# An antibody against a HicA family toxin

The surface this antibody covered ran across several strands of the target, their adjoining loops and one side of a helix, mixing charged side chains with polar and greasy ones. The target was a bacterial HicA family toxin from a type II toxin-antitoxin system.

Target sequence: MPKFPVDAPKQRVIKSLEILGFRVIREREHISMERENPDGTKTPLTMPNHSKIKASTLRTICTQAGISRDDFLNAYEKT

Starting heavy and light variable domains: VH: QVQLVQSGAEVRKPGASVKVSCKASGDTFKLYANSWVRQAPGQGLEWMGSIITAFDDTAYAQKFQGRVTITADESTSTAYMELSSLRSEDTAIYYCARSVIYLQSLHSWGKGTLVTVSS VL: DIQMTQSPSTLSASIGDRVTITCRASEGIKYFLAWYQQKPGKAPKLLIYKASTLQSGAPSRFSGSGSGTDFTLTISSLQPDDFATYYCQQYYSDLYTFGGGTKLEIK

This is the structural model for those sequences.
Amino acid sequence: MPKFPVDAPKQRVIKSLEILGFRVIREREHISMERENPDGTKTPLTMPNHSKIKASTLRTICTQAGISRDDFLNAYEKT
Amino acid sequence: QVQLVQSGAEVRKPGASVKVSCKASGDTFKLYANSWVRQAPGQGLEWMGSIITAFDDTAYAQKFQGRVTITADESTSTAYMELSSLRSEDTAIYYCARSVIYLQSLHSWGKGTLVTVSS
Amino acid sequence: DIQMTQSPSTLSASIGDRVTITCRASEGIKYFLAWYQQKPGKAPKLLIYKASTLQSGAPSRFSGSGSGTDFTLTISSLQPDDFATYYCQQYYSDLYTFGGGTKLEIK
Repeated sequence: MPKFPVDAPKQRVIKSLEILGFRVIREREHISMERENPDGTKTPLTMPNHSKIKASTLRTICTQAGISRDDFLNAYEKT
Repeated sequence: QVQLVQSGAEVRKPGASVKVSCKASGDTFKLYANSWVRQAPGQGLEWMGSIITAFDDTAYAQKFQGRVTITADESTSTAYMELSSLRSEDTAIYYCARSVIYLQSLHSWGKGTLVTVSS
Repeated sequence: DIQMTQSPSTLSASIGDRVTITCRASEGIKYFLAWYQQKPGKAPKLLIYKASTLQSGAPSRFSGSGSGTDFTLTISSLQPDDFATYYCQQYYSDLYTFGGGTKLEIK
């Protein structure tokens, strides 16, 4: 089973989430992102504004946004 | 609906410390932030700090920096707030409140813990 | 810190009135604004988040509007249950701040 990266660069994580349809809404102590779904609803997520993002944090990001591990890792590979 | 159960009222002398607990009646602690908000008698709401255990993040209001410590125990679904070097103006009701980490508004509140600081 | 200025501090109104409470942020906070209702002896209760989204279970007579720096809470037809103190709160920064509160009293 492929694993989340251990210390993912913040900008690579943001770009991966942008590939999945999210856009940055707020970038302060935390980064808030949002995706507009086809049915008009919006899916929010929040991540820490750290230079490196831990694997456990990536799991939390995916859980809060309903992103599968495979979809995230697929996007991550494209960055 | 999550219930937040806070520890009982406390009386302290000036210079002492107090530690208030807040237990959540659910077991999914990782998707929530735990915040502490106080309210002195007849006064407004004052945010003290928050912890997000999933991100290993703690934030404190500048006014309380150096006097407040906020911690959490995921195994017991309990958050703690400790305030040191107490003064009479620290007499207040101390609320714990909870937000979903991606929504951040304080959607659930404990009933409050009265802390009285008097000589 | 982002300062939240709330007005009026006290408001007297009659049942059935349309009530408006305002909140101003010292800098732009986009839509990261919540409104809370607090009754005497009780904890605050979330009423509105994202400036205009009504919390589940809150009465539809409550609405919120605004973005950036200027925000409004409106009660379209005041009911007896609405006499309380109302607080705005910004969460654009993780250093949350509340407005000073508006006490809504029966005339």

Every structure and binding outcome here came from a prediction model, and none was measured. Numbering runs sequentially along each chain rather than by an antibody scheme. Binder residues are marked heavy or light, and all others belong to the target.

At the start, heavy CDR-H2 reached from H30 to the helix at T60, while CDR-H3 lay beside the strand carrying P44, L45 and T46. The light chain covered the stretch from I25 to E34. Each round edited the best design so far and was compared with it.

## Round 1

Heavy Y102->N, Q104->E and L106->F, all in CDR-H3, were together predicted to improve binding. The tyrosine had rested against P44, L45 and Q64. Asparagine kept that packing and added hydrogen bonds to the backbone of P44 and Q64. At heavy 104, glutamate turned a hydrogen bond with R26 into a salt bridge and also bonded to S32 and T46, while light D94 gave up its own bridge to R26. Heavy 106 made no lasting contact in either form.

The new polar pairings plausibly explained the gain, though no edit could be credited alone. All three were carried forward.

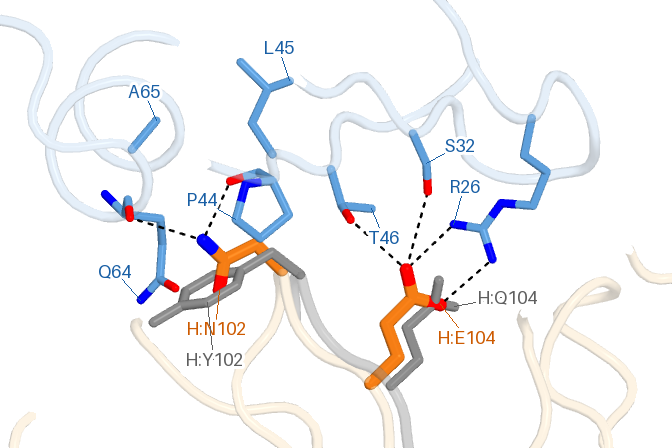
Heavy Y102->N and Q104->E near R26, S32, P44, T46 and Q64, with old side chains gray, new ones orange and target residues blue. In every panel, a dashed line is a polar contact in that particular model; only those that persist from model to model count as bonds in the text.

## Round 2

Light F32->M, in CDR-L1, was predicted to be harmful. The phenylalanine had covered I25, R26 and S32, whereas methionine reached only R26. Hydrogen bonds from heavy D57 to H50 and heavy E104 to T46 also disappeared. A flexible chain probably filled this patch less well than a flat ring, and the phenylalanine stayed.

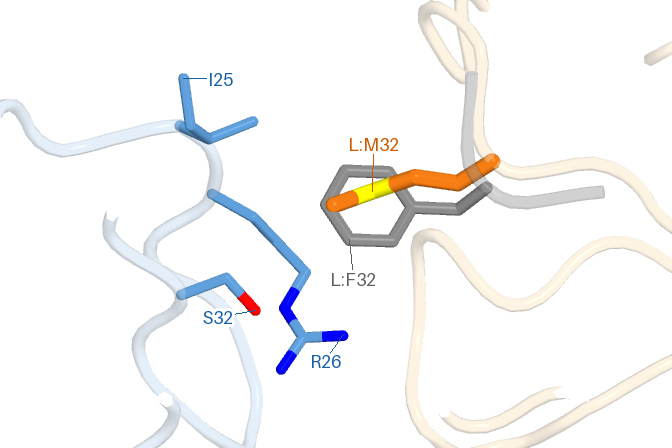
Light F32->M beside I25, R26 and S32.

## Round 3

At the same position, light F32->E was predicted to impair binding severely. The model could not place the antibody reliably, leaving no new contacts to inspect. Glutamate might have seemed a natural partner for R26, but it likely cost too much to trade the ring for a charge beside greasy I25. The edit was dropped.

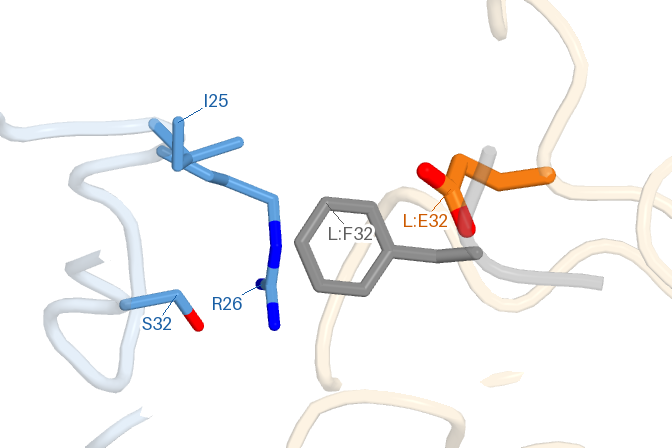
Light F32->E with I25, R26 and S32.

## Round 4

Heavy L31->N, heavy N102->G and light Y31->F came together, and the predicted harm was large. Heavy 31, in CDR-H1, went from grazing T63 to bonding with Q64. But glycine at heavy 102 abandoned the contacts with P44, L45 and Q64, and light 31, stripped of its hydroxyl, lost both its bond to E34 and its packing on I25.

The antibody shifted, separating heavy D56 from its salt-bridge partner K54. Losing polar anchors on both chains may have let it slide. None of these edits was kept.

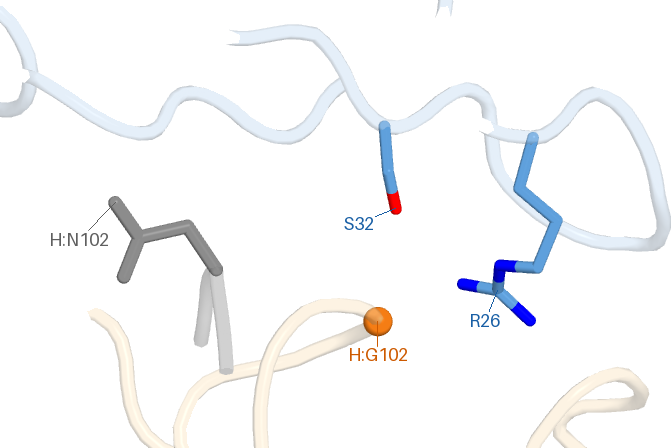
Heavy N102->G near R26 and S32, with the old binder laid onto the new pose.

## Round 5

Heavy H107->D was predicted to be harmless, leaving binding about the same. Neither side chain held a contact with the target, so the new charge in this part of CDR-H3 apparently had little to attract or repel. The histidine remained.

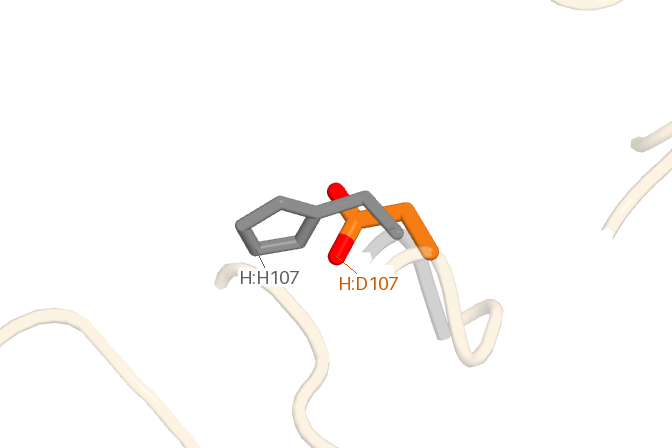
Heavy H107->D, with no target residue close enough to draw.

## Round 6

For light S93->R, in CDR-L3, the prediction was a severe loss of binding. Serine had only brushed R28, and with arginine no dependable pose emerged. A long positive side chain may have crowded or repelled R28, although the contacts could not confirm this. Serine was retained.

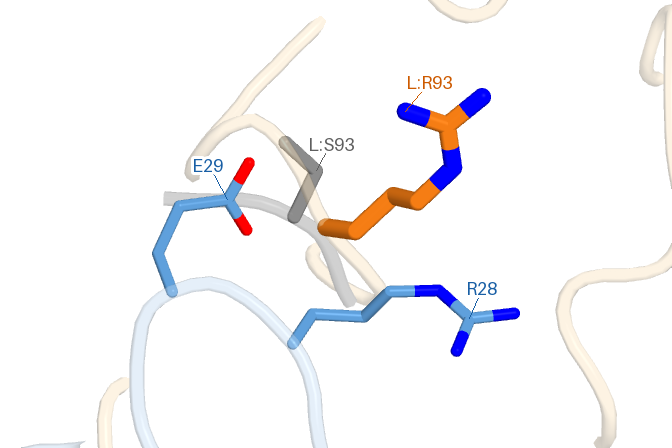
Light S93->R next to R28 and E29.

## Round 7

Pairing heavy N102->R with light F32->M was predicted to be very harmful. Arginine still lay against P44, L45 and Q64 and bonded to the Q64 backbone, but the bond to P44 was gone. Methionine again touched only R26. Because methionine alone had done less damage in round 2, the arginine probably added to the loss. Both were discarded.

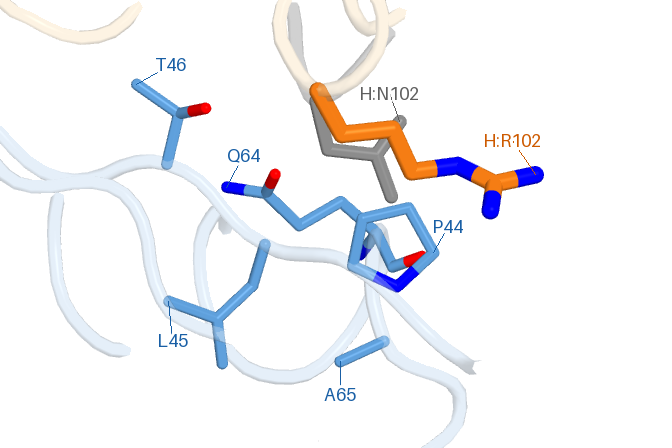
Heavy N102->R among P44, L45, T46 and Q64.

## Round 8

Light E27->W, K50->R and Y92->V were jointly predicted to impair binding greatly. Tryptophan forfeited the salt bridge from light 27 to R28 and found no replacement. Valine at light 92 preserved the backbone bond and packing with R26 but no longer reached R28. Arginine at light 50, in CDR-L2, strengthened a faint contact with E34 into a salt bridge.

Releasing R28, along with weaker packing by light Y31 and F32, probably outweighed that gain. The set was rejected.

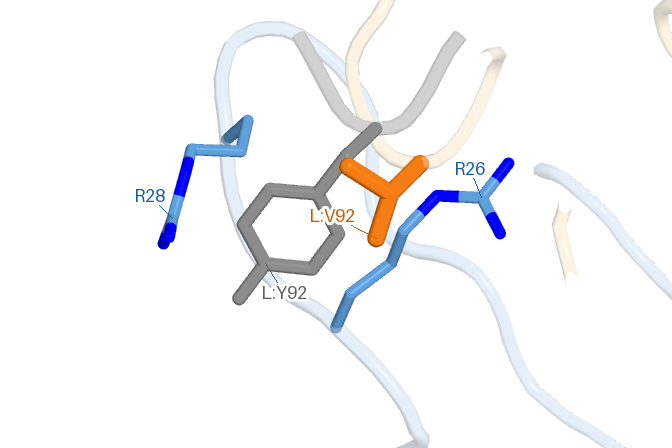
Light Y92->V beside R26 and R28.

## Round 9

A large predicted loss followed heavy I101->S and N102->S. Isoleucine had packed against Q64 while its backbone bonded to T46, and its replacement lay against P44 instead. Serine at heavy 102 left P44 and Q64 to bond with S32 and T46.

The pose moved, and CDR-H2 lost contacts with T60 and K54. The new hydrogen bonds thus seemed poor compensation for a displaced antibody, and neither serine was kept.

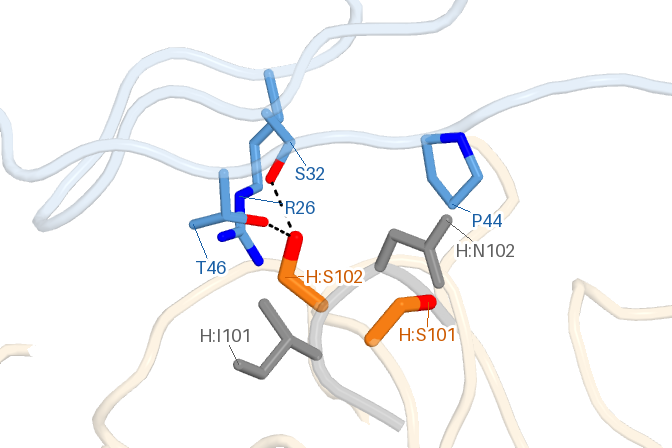
Heavy I101->S and N102->S near R26, S32, P44 and T46, with the old binder laid onto the new pose.

## Round 10

Heavy N102->H, on its own, was predicted to impair binding. Histidine still packed against P44 and L45, but it made none of asparagine's backbone hydrogen bonds and lost Q64. Heavy A54 also came away from T60. This suggested that the site rewarded the reach and geometry of a small amide, which polarity alone could not supply. Asparagine stayed.

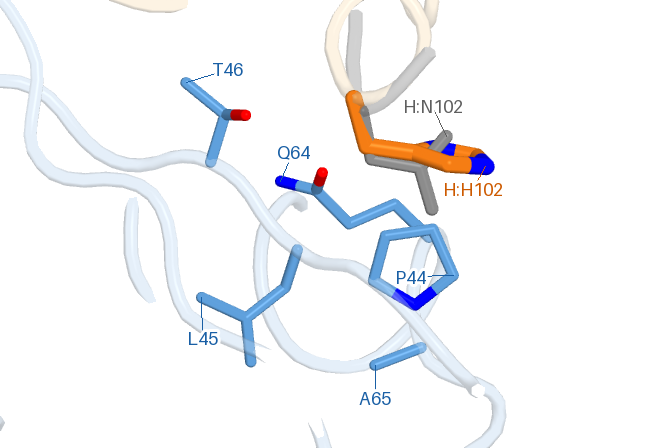
Heavy N102->H with P44, L45, T46 and Q64.

## Round 11

Combining heavy L31->I with light F32->W was predicted to do great harm. The leucine had skimmed T63 and the phenylalanine had covered I25, R26 and S32, but the edited antibody had no trustworthy placement. Tryptophan may have been too bulky for its patch, though the isoleucine could not be cleared of blame. Both edits were set aside.

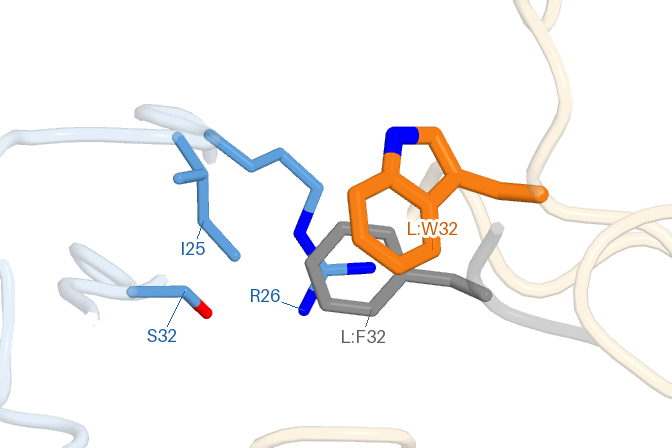
Light F32->W against I25, R26 and S32.

## Round 12

Heavy I101->Y was predicted to impair binding sharply. Like serine before it, tyrosine ended up against P44, without the T46 backbone bond or the Q64 packing. Heavy L103 gained contacts with H30 and T46, but CDR-H2 lost its hold on T60, K54 and H50. With both a smaller and a larger residue faring badly, the former in a double edit, isoleucine's size and branched shape appeared to suit this site. It was retained.

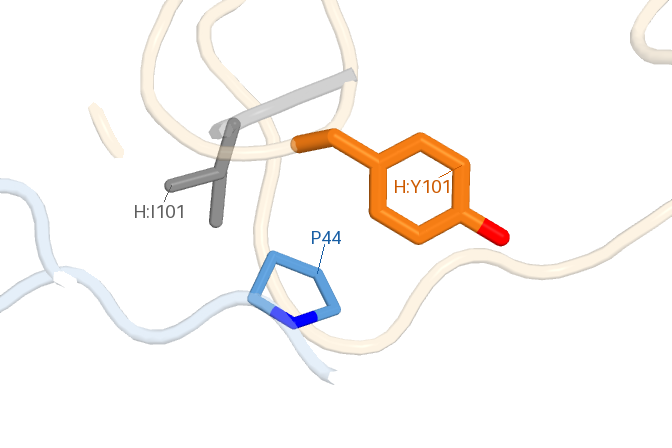
Heavy I101->Y near P44, with the old binder laid onto the new pose.

## Round 13

Tried alone, heavy L31->N was predicted to be harmless, with no clear benefit. A glancing contact with T63 became a glancing contact with Q64, and heavy I101 lost its backbone bond to T46. That bond alone therefore seemed unlikely to explain round 12. The result also pointed to the other edits as the likelier trouble in round 4. Leucine remained.

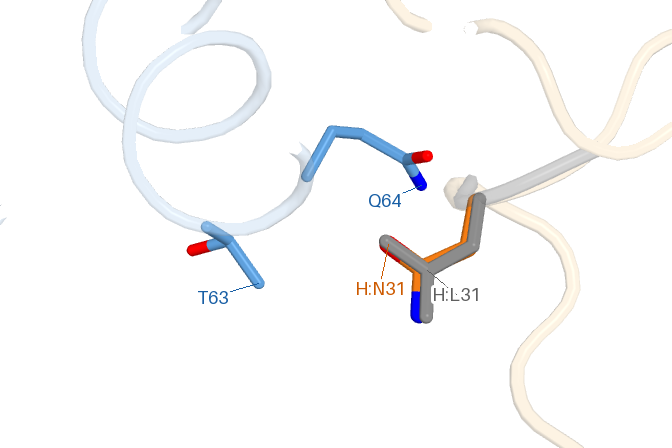
Heavy L31->N near T63 and Q64.

## Round 14

Heavy D57->T and V100->P were together predicted to be helpful. In CDR-H2, aspartate had bonded to H30 and H50, which threonine only grazed. In CDR-H3, proline just reached Q64, where valine had made no lasting contact. Heavy N102 gained a backbone bond to Q64 and heavy E104 packed against T46, while light Y92 lost its backbone bond to R26.

Proline restricts backbone motion and may have settled CDR-H3 into a favorable shape, but the edits were never separated. Both were carried forward.

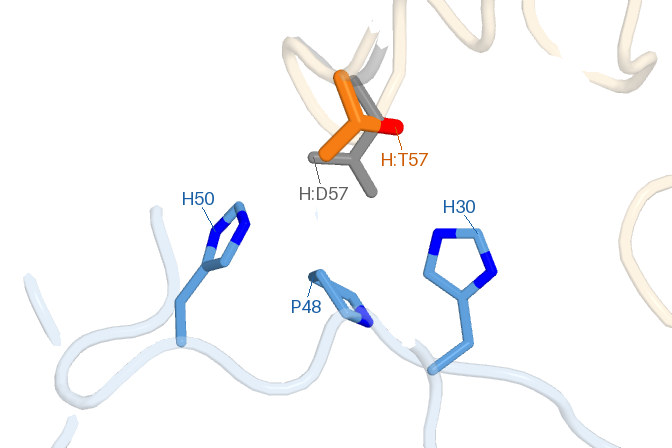
Heavy D57->T beside H30, P48 and H50.

## Round 15

Light Y96->R, in CDR-L3, was predicted to improve binding. Neither residue held a contact with the target, and the changes appeared elsewhere. Heavy I52 packed against H30, heavy T57 bonded to it, and heavy F55 reached I61, while light D94 stopped packing on H30. This position typically lies where the chains meet, so arginine may have adjusted their fit indirectly. The edit joined the best design so far.

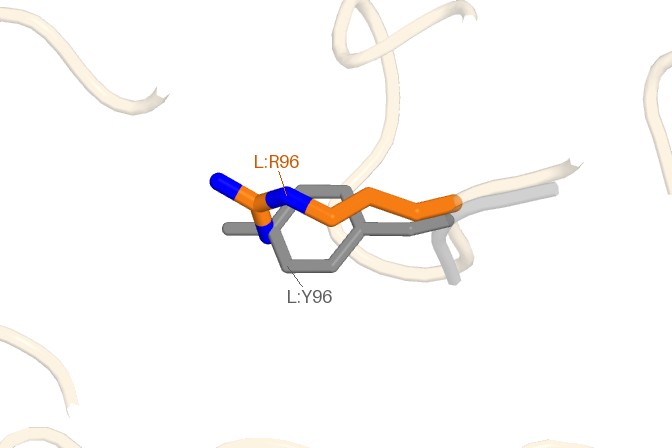
Light Y96->R, with no target residue near enough to show.

## Round 16

Heavy F55->L with light D94->L was predicted to be strongly harmful. The phenylalanine had spanned H30, T46, M47, P48 and the target's helix at T57, T60 and I61. Leucine reached only H30, T46 and P48. At light 94, leucine removed a negative charge near E29 but sacrificed the hydrogen bond to H30, and heavy I52 also left H30.

Losing the helix and loosening the grip on H30 probably outweighed any relief of repulsion. Neither edit was kept.

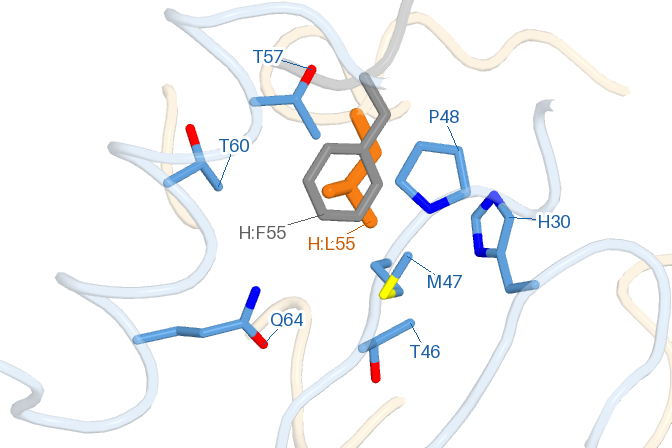
Heavy F55->L among the target's H30, T46, M47, P48, T57 and T60.

## The final design

The best design overall came from round 15. It carried heavy D57->T, V100->P, Y102->N, Q104->E and L106->F, plus light Y96->R. It was predicted to bind far better than the start, with a confidently modelled interface.

Final sequences: VH: QVQLVQSGAEVRKPGASVKVSCKASGDTFKLYANSWVRQAPGQGLEWMGSIITAFDTTAYAQKFQGRVTITADESTSTAYMELSSLRSEDTAIYYCARSPINLESFHSWGKGTLVTVSS VL: DIQMTQSPSTLSASIGDRVTITCRASEGIKYFLAWYQQKPGKAPKLLIYKASTLQSGAPSRFSGSGSGTDFTLTISSLQPDDFATYYCQQYYSDLRTFGGGTKLEIK

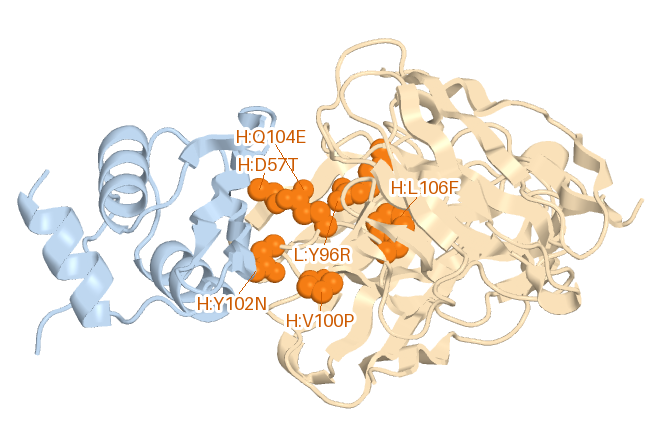
The final complex, with the target pale blue, the binder pale orange and side chains that differ from the start as orange spheres.

## What this target wants from a binder

On the heavy chain, the predictions favored a broad aromatic ring at 55, joining the T46 to P48 stretch to the helix. They favored a branched hydrophobic residue at heavy 101, a small amide at heavy 102 for the backbone of P44 and Q64, and an acid at heavy 104 facing R26. Proline at heavy 100 and threonine at heavy 57 helped as a pair.

On the light chain, they favored phenylalanine at 32 over I25 and R26, serine at 93, and arginine at 96 behind the interface. Evidence from combined edits also supported keeping light Y31 bonded to E34, light E27 and Y92 around R28, and light D94 bonded to H30.

The predictions argued against a flexible or acidic residue at light 32, a long positive side chain at light 93, and reshaping heavy 101 or 102 once asparagine was in place. New contacts tended not to pay when they came with displacement of the anchors already there.